# Mutating an antibody Fv against ephrin-A5

The target is the receptor-binding domain of mouse ephrin-A5.

Target sequence: ADRYAVYWNSSNPRFQRGDYHIDVCINDYLDVFCPHYEDSVPEDKTERYVLYMVNFDGYSACDHTSKGFKRWECNRPHSPNGPLKFSEKFQLFTPFSLGFEFRPGREYFYISSAIPDNGRRSCLKLKVFVRPTN

Starting binder, with its heavy (HC) and light (LC) chains each numbered sequentially: VH: EVQLVQSGAEVKKPGESLKISCKGSGYNFALLYVGWVRQMPGKGLEWMGDILPIVELKYYSEKFKVQVTISADKSISTAYLQWSSLKASDTAMYYCARDSVEHPAALEYWGQGTLVTVSS VL: DIVMTQTPLSLSVTPGQPASISCRSSQSLVHSDGSTLLHWYLQKPGQSPQLLIYEVSKRAEGVPDRFSGSGSGTDFTLKISRVEAEDVGVYYCMQGYQSPLTFGQGTKVEIK

Structure prediction before any mutation:
């Protein structure tokens, strides 16, 4: 199983192009690394986000409000243990209600909204394609 | 007890719109894929697409992508299949089916079917 | 799309005799976790389809022991050791390996 690291911040050039995507296999992992700063950086100069899974319309419009499902909060920019890290396993089924069932050959979508909310102006988005195995 | 209950049979004319429903009970509706399957008279089963209701994440078989809309209202545990303009070729039995929690993409529970008849 | 091909498309069986239905997929149905996502359904006359066998060989709840599934990769078989009158209907294989999900054409089983 492979792991794909995504550094969720506005300076990441993959997000700046607006077409950031990853292609994964079943049972691979997405590791999201939140923005993190030295204690000397004032909180009002830090990026903080809530991350949502959304459908295609939410992804296109950068809009979590009607159908988005909150996944993670990147709200500790000065965490003493380094950046917060959240992981998604691209599993075929979920015996527990906390995970999602991912199906091969489909796209899944993640977006963020800023903390504090600025009307979607700080949206970063990621598309994940789950490959059919050959 | 898991149940999928579909709306009743429909008799329609070409060009009319239609929305049929599938209400799930006995499980957490929002978290499991609900799919739609067509069976034309005397023919086999055709998977049309499905939806994950919690985010309304949809997938359509290419054959049906333009012809129908799949949606869900998780607040009333109901999935929908909708046509904006019916054709005579849409005459068929339509089933909803729910994924298994233990066995991937095994359509474990099925609705009773909704017969849609489109004729002039 | 993964094409599922069933043979025969129709089968007339003397009561108490065995029946065998073949299903072939256009590509392997084995996922990276080792599971093989091939399922069998029975649609009795006038009824909704019902899950019969999941993951090649595992019987769904309430399915009699006379039903068994086998196979690997791309070639799968459903066997009924002794066909009974209640077994009449159309049998479908289906792949759950990838979207779109696809069914075989169906095999109609009748009693002679």
């Amino acid at each position: 199983a492979d792991r794909y690291a995504v550094y969720w911040n506005s300076s990441n050039p993959r997000f700046q192009r607006g077409d950031y995507h990853i292609d994964v296999c079943i049972n691979d992992y997405l590791d999201v690394f939140c923005p993190h700063y030295e204690d000397s950086v004032p909180e009002d100069k830090t990026e903080r986000y809530v991350l949502y899974m959304v459908n295609f319309d939410g992804y296109s419009a950068c809009d979590h409000t009607s159908k988005g499902f909150k996944r993670w909060e990147c709200n500790r920019p000065h965490s003493p243990n380094g950046p917060l890290k959240f992981s998604e396993k691209f599993q075929l089924f979920t015996p527990f209600s906390l995970g999602f069932e991912f199906r091969p050959g489909r796209e899944y979508f993640y977006i963020s909204s800023a903390i504090p909310d600025n009307g979607r102006r700080s949206c970063l988005k990621l598309k994940v394609f789950v490959r059919p195995t050959n | 007890e898991v149940q999928l209950v579909q709306s009743g049979a429909e008799v329609k004319k070409p060009g009319e719109s239609l929305k049929i429903s599938c209400k799930g009970s006995g499980y957490n509706f929002a978290l499991l894929y609900v799919g739609w399957v067509r069976q034309m008279p005397g023919k086999g089963l055709e998977w049309m697409g499905d939806i994950l209701p919690i985010v309304e994440l949809k997938y359509y078989s290419e054959k049906f992508k333009v012809q129908v809309t799949i949606s869900a209202d998780k607040s009333i545990s109901t999935a929908y299949l909708q046509w904006s303009s019916l054709k005579a070729s849409d005459t068929a039995m339509y089933y909803c089916a729910r994924d298994s929690v233990e066995h991937p993409a095994a359509l474990e529970y099925w609705g009773q079917g909704t017969l849609v008849t489109v004729s002039s | 799309d993964i094409v599922m091909t069933q043979t025969p498309l129709s089968l007339s069986v003397t009561p108490g005799q065995p029946a065998s239905i073949s299903c072939r997929s256009s590509q392997s149905l084995v996922h990276s976790d080792g599971s093989t996502l091939l399922h069998w359904y029975l649609q009795k006359p006038g009824q909704s389809p019902q899950l019969l066998i999941y993951e090649v060989s595992k019987r769904a709840e309430g399915v009699p022991d006379r039903f068994s599934g086998s196979g690997s990769g791309t070639d799968f078989t459903l066997k009924i050791s002794r066909v009974e009158a209640e077994d009449v209907g159309v049998y479908y294989c289906m792949q759950g390996y990838q979207s779109p999900l696809t069914f075989g054409q169906g095999t109609k089983v009748e009693i002679k």

All structures and binding changes here are computed predictions, not laboratory measurements.

## 1. HC p.Glu56Ser

HC Glu56, in CDR-H2, forms a salt bridge with target Lys67 and a backbone hydrogen bond to target Asn55. Would serine be expected to bind better or worse?

Prediction: Neither, so the starting binder remains the working design. Serine keeps the hydrogen bond and still rests against target Lys67, suggesting that the salt bridge is dispensable.

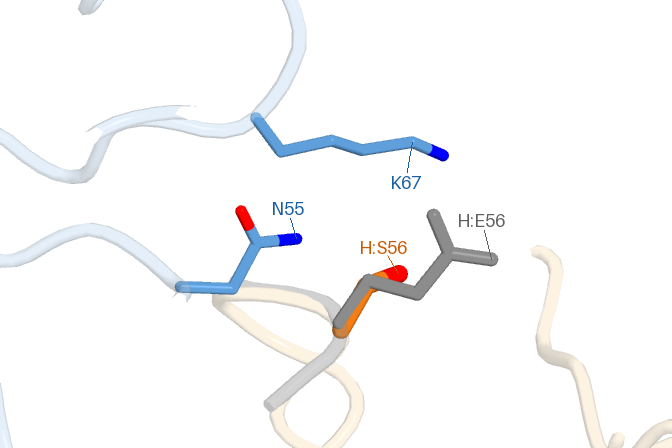
HC p.Glu56Ser (old side chain gray, new orange) with target Asn55 and Lys67 (blue). Dashes in these pictures mark polar contacts in a single prediction; only those that persist from model to model count as bonds in the text.

## 2. HC p.Pro104Gly and LC p.Tyr97Phe

HC Pro104 (CDR-H3) lies against target Leu92 and Phe93, while LC Tyr97 (CDR-L3) hydrogen-bonds to target Thr133. Is this mutant predicted to be affinity-enhancing, affinity-reducing or affinity-neutral?

Prediction: Affinity-neutral, and neither mutation is kept. Glycine only grazes target Phe93, and phenylalanine touches target Thr133 without hydrogen bonds. New LC contacts with target Asn134 may offset these losses.

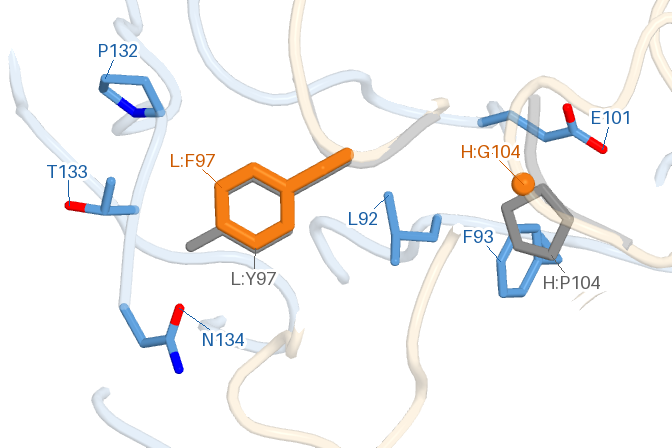
HC p.Pro104Gly and LC p.Tyr97Phe with target Leu92, Phe93 and Thr133.

## 3. HC p.Asp50Ala and HC p.Asp99Gln

HC Asp50 (CDR-H2) forms salt bridges with target Arg103 and Arg106. HC Asp99 (CDR-H3) also pairs with Arg103, close to the like-charged target Glu101. Could these mutations loosen the modelled grip?

Prediction: Yes, greatly, and both are dropped. The mutant has no reliable placement on the target. Countering the arginines' positive charge probably matters, though the two aspartates' contributions cannot be separated.

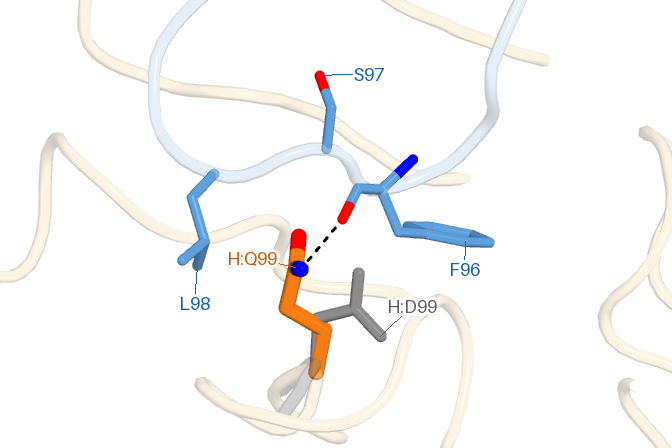
HC p.Asp99Gln, with the old binder overlaid on the new pose, and target Phe96, Ser97 and Leu98.

## 4. HC p.Leu31Gln and LC p.Gln27Ser

HC Leu31 (CDR-H1) just reaches target Ser97, and LC Gln27 (CDR-L1) brushes target Thr133. Would predicted binding be better or worse after these mutations?

Prediction: About the same, and neither is kept. The new glutamine settles against target Ser97, while the new serine skims target Asn134. Both positions seem peripheral.

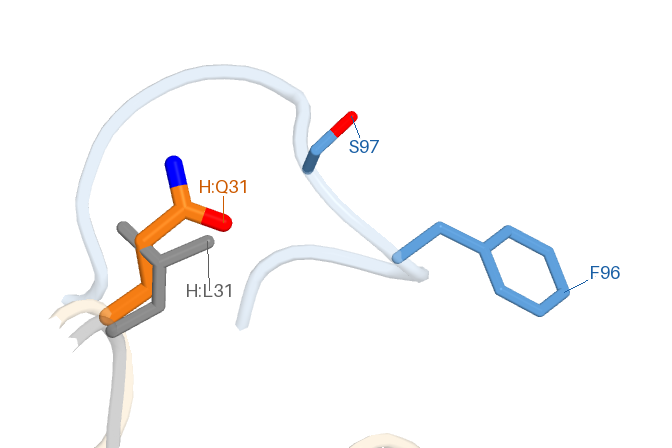
HC p.Leu31Gln with target Phe96 and Ser97.

## 5. HC p.Val55Ile and LC p.Tyr97Phe

HC Val55 (CDR-H2) contacts target Met53 and Phe69, and its backbone hydrogen-bonds to target Asn55. LC Tyr97 hydrogen-bonds to target Thr133. Does this pair enhance, reduce or preserve computed affinity?

Prediction: It enhances it, and both mutations enter the working design. Isoleucine keeps valine's partners, while phenylalanine lies against target Pro132 and Thr133 without hydrogen bonds. A closer nonpolar fit at either site could explain the gain, but neither mutation is tested alone.

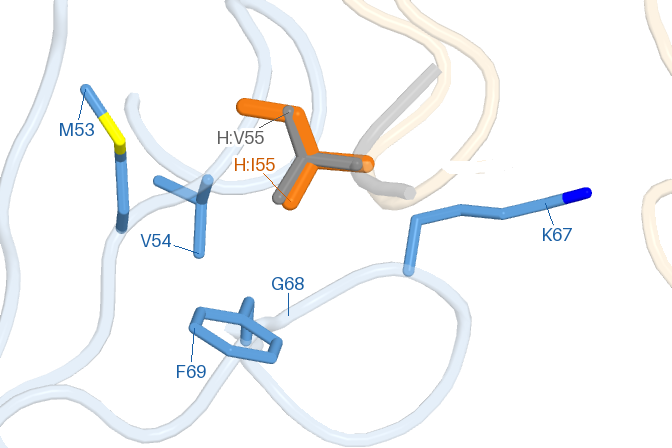
HC p.Val55Ile with target Met53, Val54 and Phe69.

## 6. HC p.Ile54Trp

HC Ile54, in CDR-H2, rests on target Phe69. Could tryptophan cost the binder some of its predicted grip?

Prediction: Yes, a great deal, so isoleucine stays. Tryptophan reaches target Phe69, Gly99 and Phe100, but HC Ile55 loses target Phe69 and HC Tyr33 loses its packing against target Glu101. The bulky ring probably disturbs the fit of nearby residues.

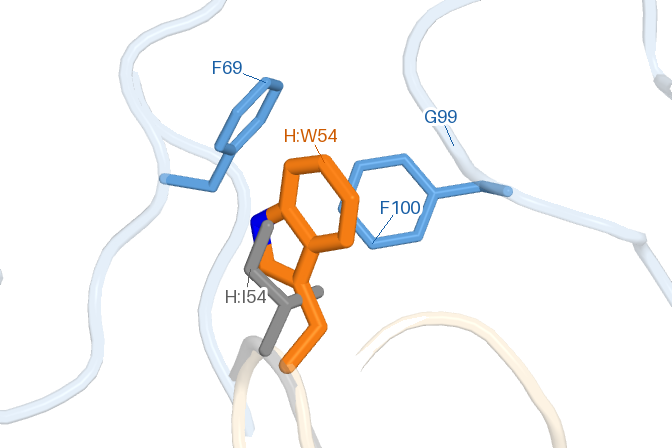
HC p.Ile54Trp with target Phe69, Gly99 and Phe100.

## 7. HC p.Tyr59Glu

HC Tyr59, in CDR-H2, lies against target Arg106. Would glutamate be expected to bind better or worse?

Prediction: Worse, and the mutation is dropped. Glutamate still touches target Arg106 but forms no salt bridge, and LC Ser99 loses its backbone hydrogen bond with target Pro104. An aromatic surface apparently suits this spot better than an opposite charge.

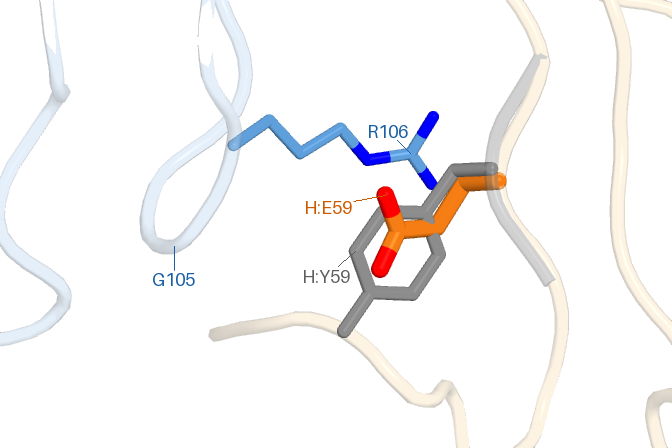
HC p.Tyr59Glu with target Gly105 and Arg106.

## 8. HC p.Glu56Asp

HC Glu56 pairs with target Lys67 and hydrogen-bonds through its backbone to target Asn55. Is shortening it to aspartate predicted to be affinity-enhancing, affinity-reducing or affinity-neutral?

Prediction: Slightly affinity-enhancing, and it joins the working design. Aspartate keeps those contacts and adds a hydrogen bond to target Asn55. Since uncharged serine makes little difference here, that added bond is a likelier explanation than charge.

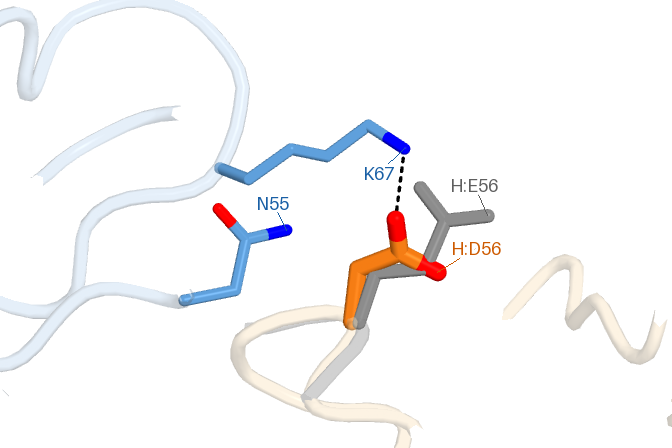
HC p.Glu56Asp with target Asn55 and Lys67.

## 9. HC p.Leu52Met

HC Leu52, in CDR-H2, sits against target Phe100. Could methionine weaken the modelled hold?

Prediction: No, the hold stays much as before, and leucine is retained. Methionine meets the same ring, so either of these similarly sized hydrophobic side chains seems adequate.

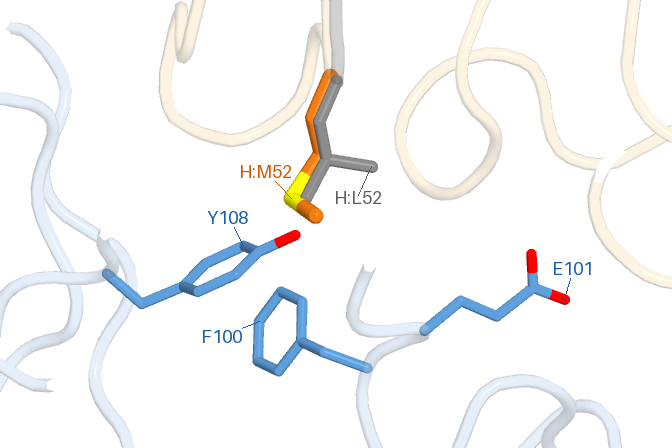
HC p.Leu52Met with target Phe100, Glu101 and Tyr108.

## 10. HC p.Leu57Arg

HC Leu57, in CDR-H2, nestles against target Asn55 and the target strand residues Tyr108 and Phe109. Would arginine make predicted binding better or worse?

Prediction: Far worse, so leucine stays. No dependable binding pose emerges, leaving arginine's contacts unknown. A long, charged side chain is probably hard to accommodate on this largely nonpolar patch.

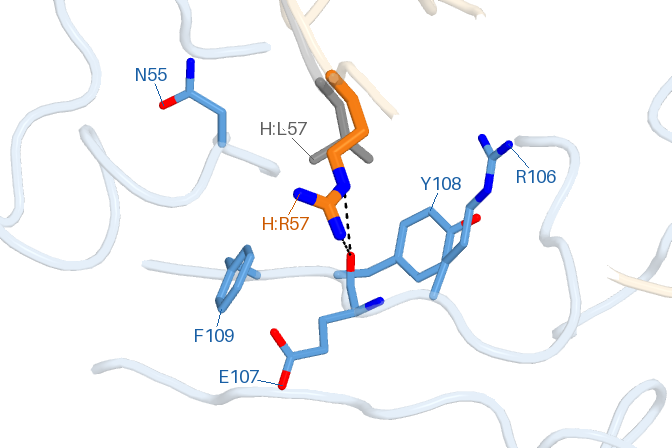
HC p.Leu57Arg with target Asn55, Arg106, Tyr108 and Phe109.

## 11. LC p.Val30His and LC p.Ser32His

In CDR-L1, LC Val30 grazes target Asn134, and LC Ser32 lightly touches target Ile26, Thr133 and Asn134. Do two histidines raise, lower or preserve computed affinity?

Prediction: They roughly preserve it, and neither is kept. LC His32 hydrogen-bonds to the backbone of target Ile26, while LC His30 finds no lasting partner. Lost CDR-H2 contacts, including those with target Phe100 and Phe109, may cancel any benefit.

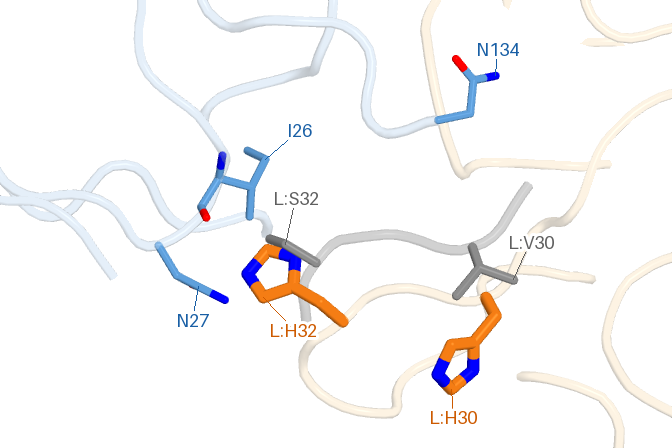
LC p.Val30His and LC p.Ser32His with target Ile26, Asn27 and Asn134.

## 12. HC p.Glu102Met

HC Glu102, in CDR-H3, scarcely reaches target Phe93. Could methionine cost the binder some modelled grip?

Prediction: No, the grip is similar, and the working design is unchanged. Methionine rests on target Pro95, and nearby HC residues gain contact with target Phe93. The contacts do not explain why this brings no gain.

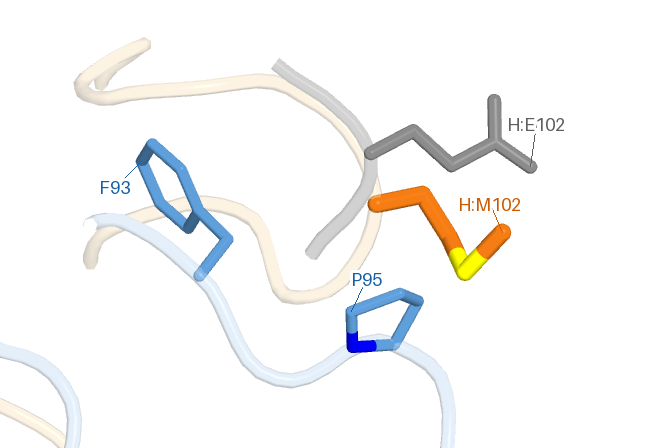
HC p.Glu102Met with target Phe93 and Pro95.

## 13. HC p.Leu32Lys

HC Leu32, in CDR-H1, makes only glancing contact with target Glu101. Would lysine be expected to bind better or worse?

Prediction: Better, and lysine enters the working design. It lies against target Glu101 and forms a salt bridge with it. This pairing probably outweighs the loss of LC packing against target Pro132 and of the bridge from HC Asp56 to target Lys67. It may also ease repulsion between target Glu101 and HC Asp99.

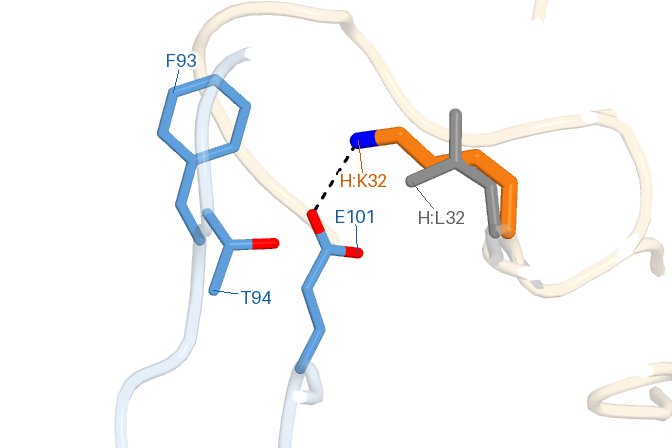
HC p.Leu32Lys with target Phe93, Thr94 and Glu101.

## 14. HC p.Leu57Ser and HC p.Pro104Gly

HC Leu57 contacts target Asn55, Tyr108 and Phe109, and HC Pro104 contacts target Leu92 and Phe93. Is shrinking both predicted to enhance, reduce or preserve affinity?

Prediction: It reduces affinity slightly, and both mutations are dropped. Serine only brushes target Asn55, and glycine hardly reaches target Phe93. Lost nonpolar contact is the likely cause, though neither mutation can be blamed alone.

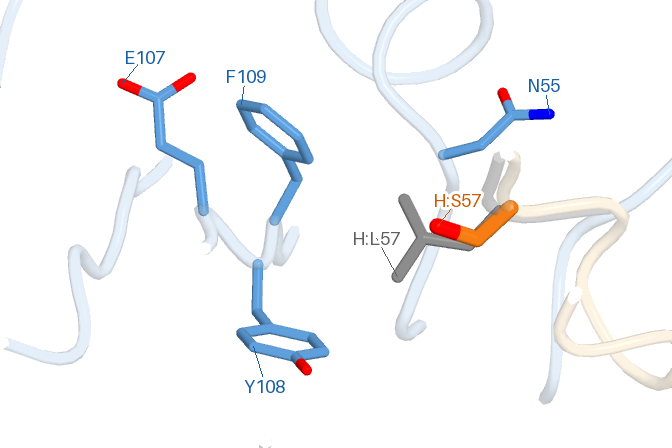
HC p.Leu57Ser with target Asn55, Tyr108 and Phe109.

## 15. HC p.Ala105Asn

HC Ala105, in CDR-H3, sits just within reach of target Arg103. Could asparagine loosen the computed grip?

Prediction: No, the grip stays about the same, and alanine is retained. Asparagine hydrogen-bonds to target Arg103, perhaps adding little because that arginine already pairs with HC Asp99.

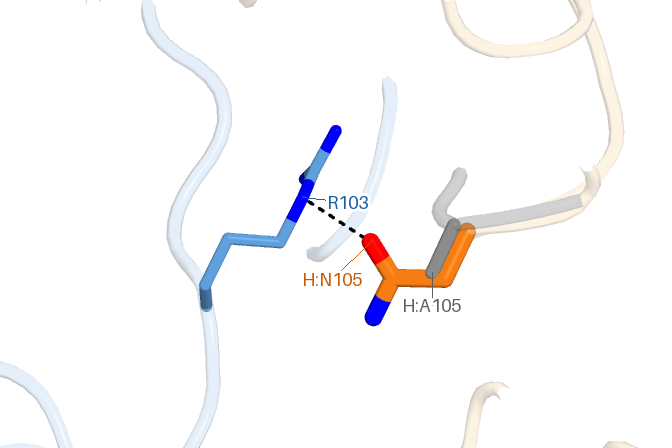
HC p.Ala105Asn with target Arg103.

## 16. HC p.Leu57Ser and LC p.Gln98Thr

HC Leu57 rests on target Asn55, Tyr108 and Phe109, while LC Gln98 (CDR-L3) skims target Pro104 and Pro132. Would this mutant be expected to bind better or worse?

Prediction: Neither, and it is not carried forward. Serine again keeps only faint contact with target Asn55. Threonine hydrogen-bonds to the backbone of target Pro104 and meets target Pro132, which may compensate.

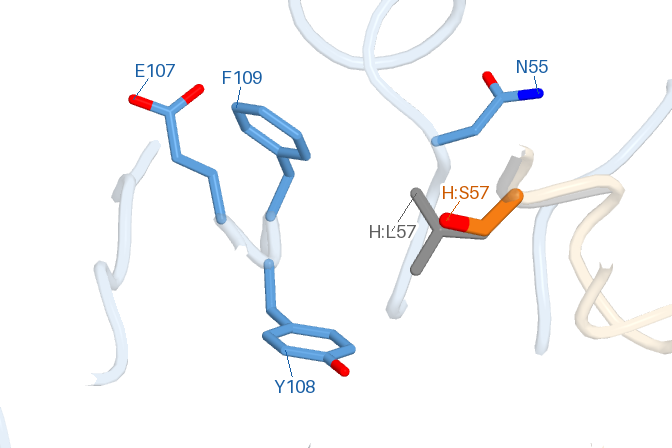
HC p.Leu57Ser with target Asn55, Glu107, Tyr108 and Phe109.

## The final design and what the target favors

The best design carries HC p.Leu32Lys, HC p.Val55Ile, HC p.Glu56Asp and LC p.Tyr97Phe. Its interface is modelled with confidence, and it is predicted to bind far better than the starting binder.

Final sequence: VH: EVQLVQSGAEVKKPGESLKISCKGSGYNFALKYVGWVRQMPGKGLEWMGDILPIIDLKYYSEKFKVQVTISADKSISTAYLQWSSLKASDTAMYYCARDSVEHPAALEYWGQGTLVTVSS VL: DIVMTQTPLSLSVTPGQPASISCRSSQSLVHSDGSTLLHWYLQKPGQSPQLLIYEVSKRAEGVPDRFSGSGSGTDFTLKISRVEAEDVGVYYCMQGFQSPLTFGQGTKVEIK

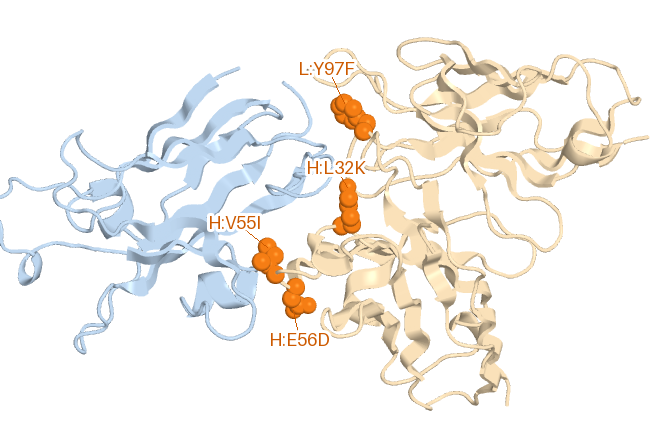
The final complex, with the target pale blue, the binder pale orange and side chains that differ from the start as orange spheres.

The predictions favor a binder that complements the target's charged cluster: lysine at HC 32 for target Glu101, and aspartates at HC 50 and HC 99 for target Arg106 and Arg103. Tyrosine at HC 59 also suits target Arg106. HC Tyr33 contacts target Glu101, Arg103 and Tyr108, although no mutant tests its importance.

They also favor medium-sized hydrophobic side chains at HC 52, 54, 55 and 57, covering target Met53, Phe69, Phe100, Tyr108 and Phe109. Beside them, aspartate at HC 56 offers a small advantage, probably by hydrogen-bonding to target Asn55. Phenylalanine at LC 97 is favored together with isoleucine at HC 55.

The changes to avoid are tryptophan at HC 54, arginine at HC 57 (where small serine is much better tolerated), glutamate at HC 59, and removing the HC 50 and HC 99 aspartates together. Extra contacts from CDR-L1, HC 31, HC 102 or HC 105 bring no clear predicted gain in these mutants.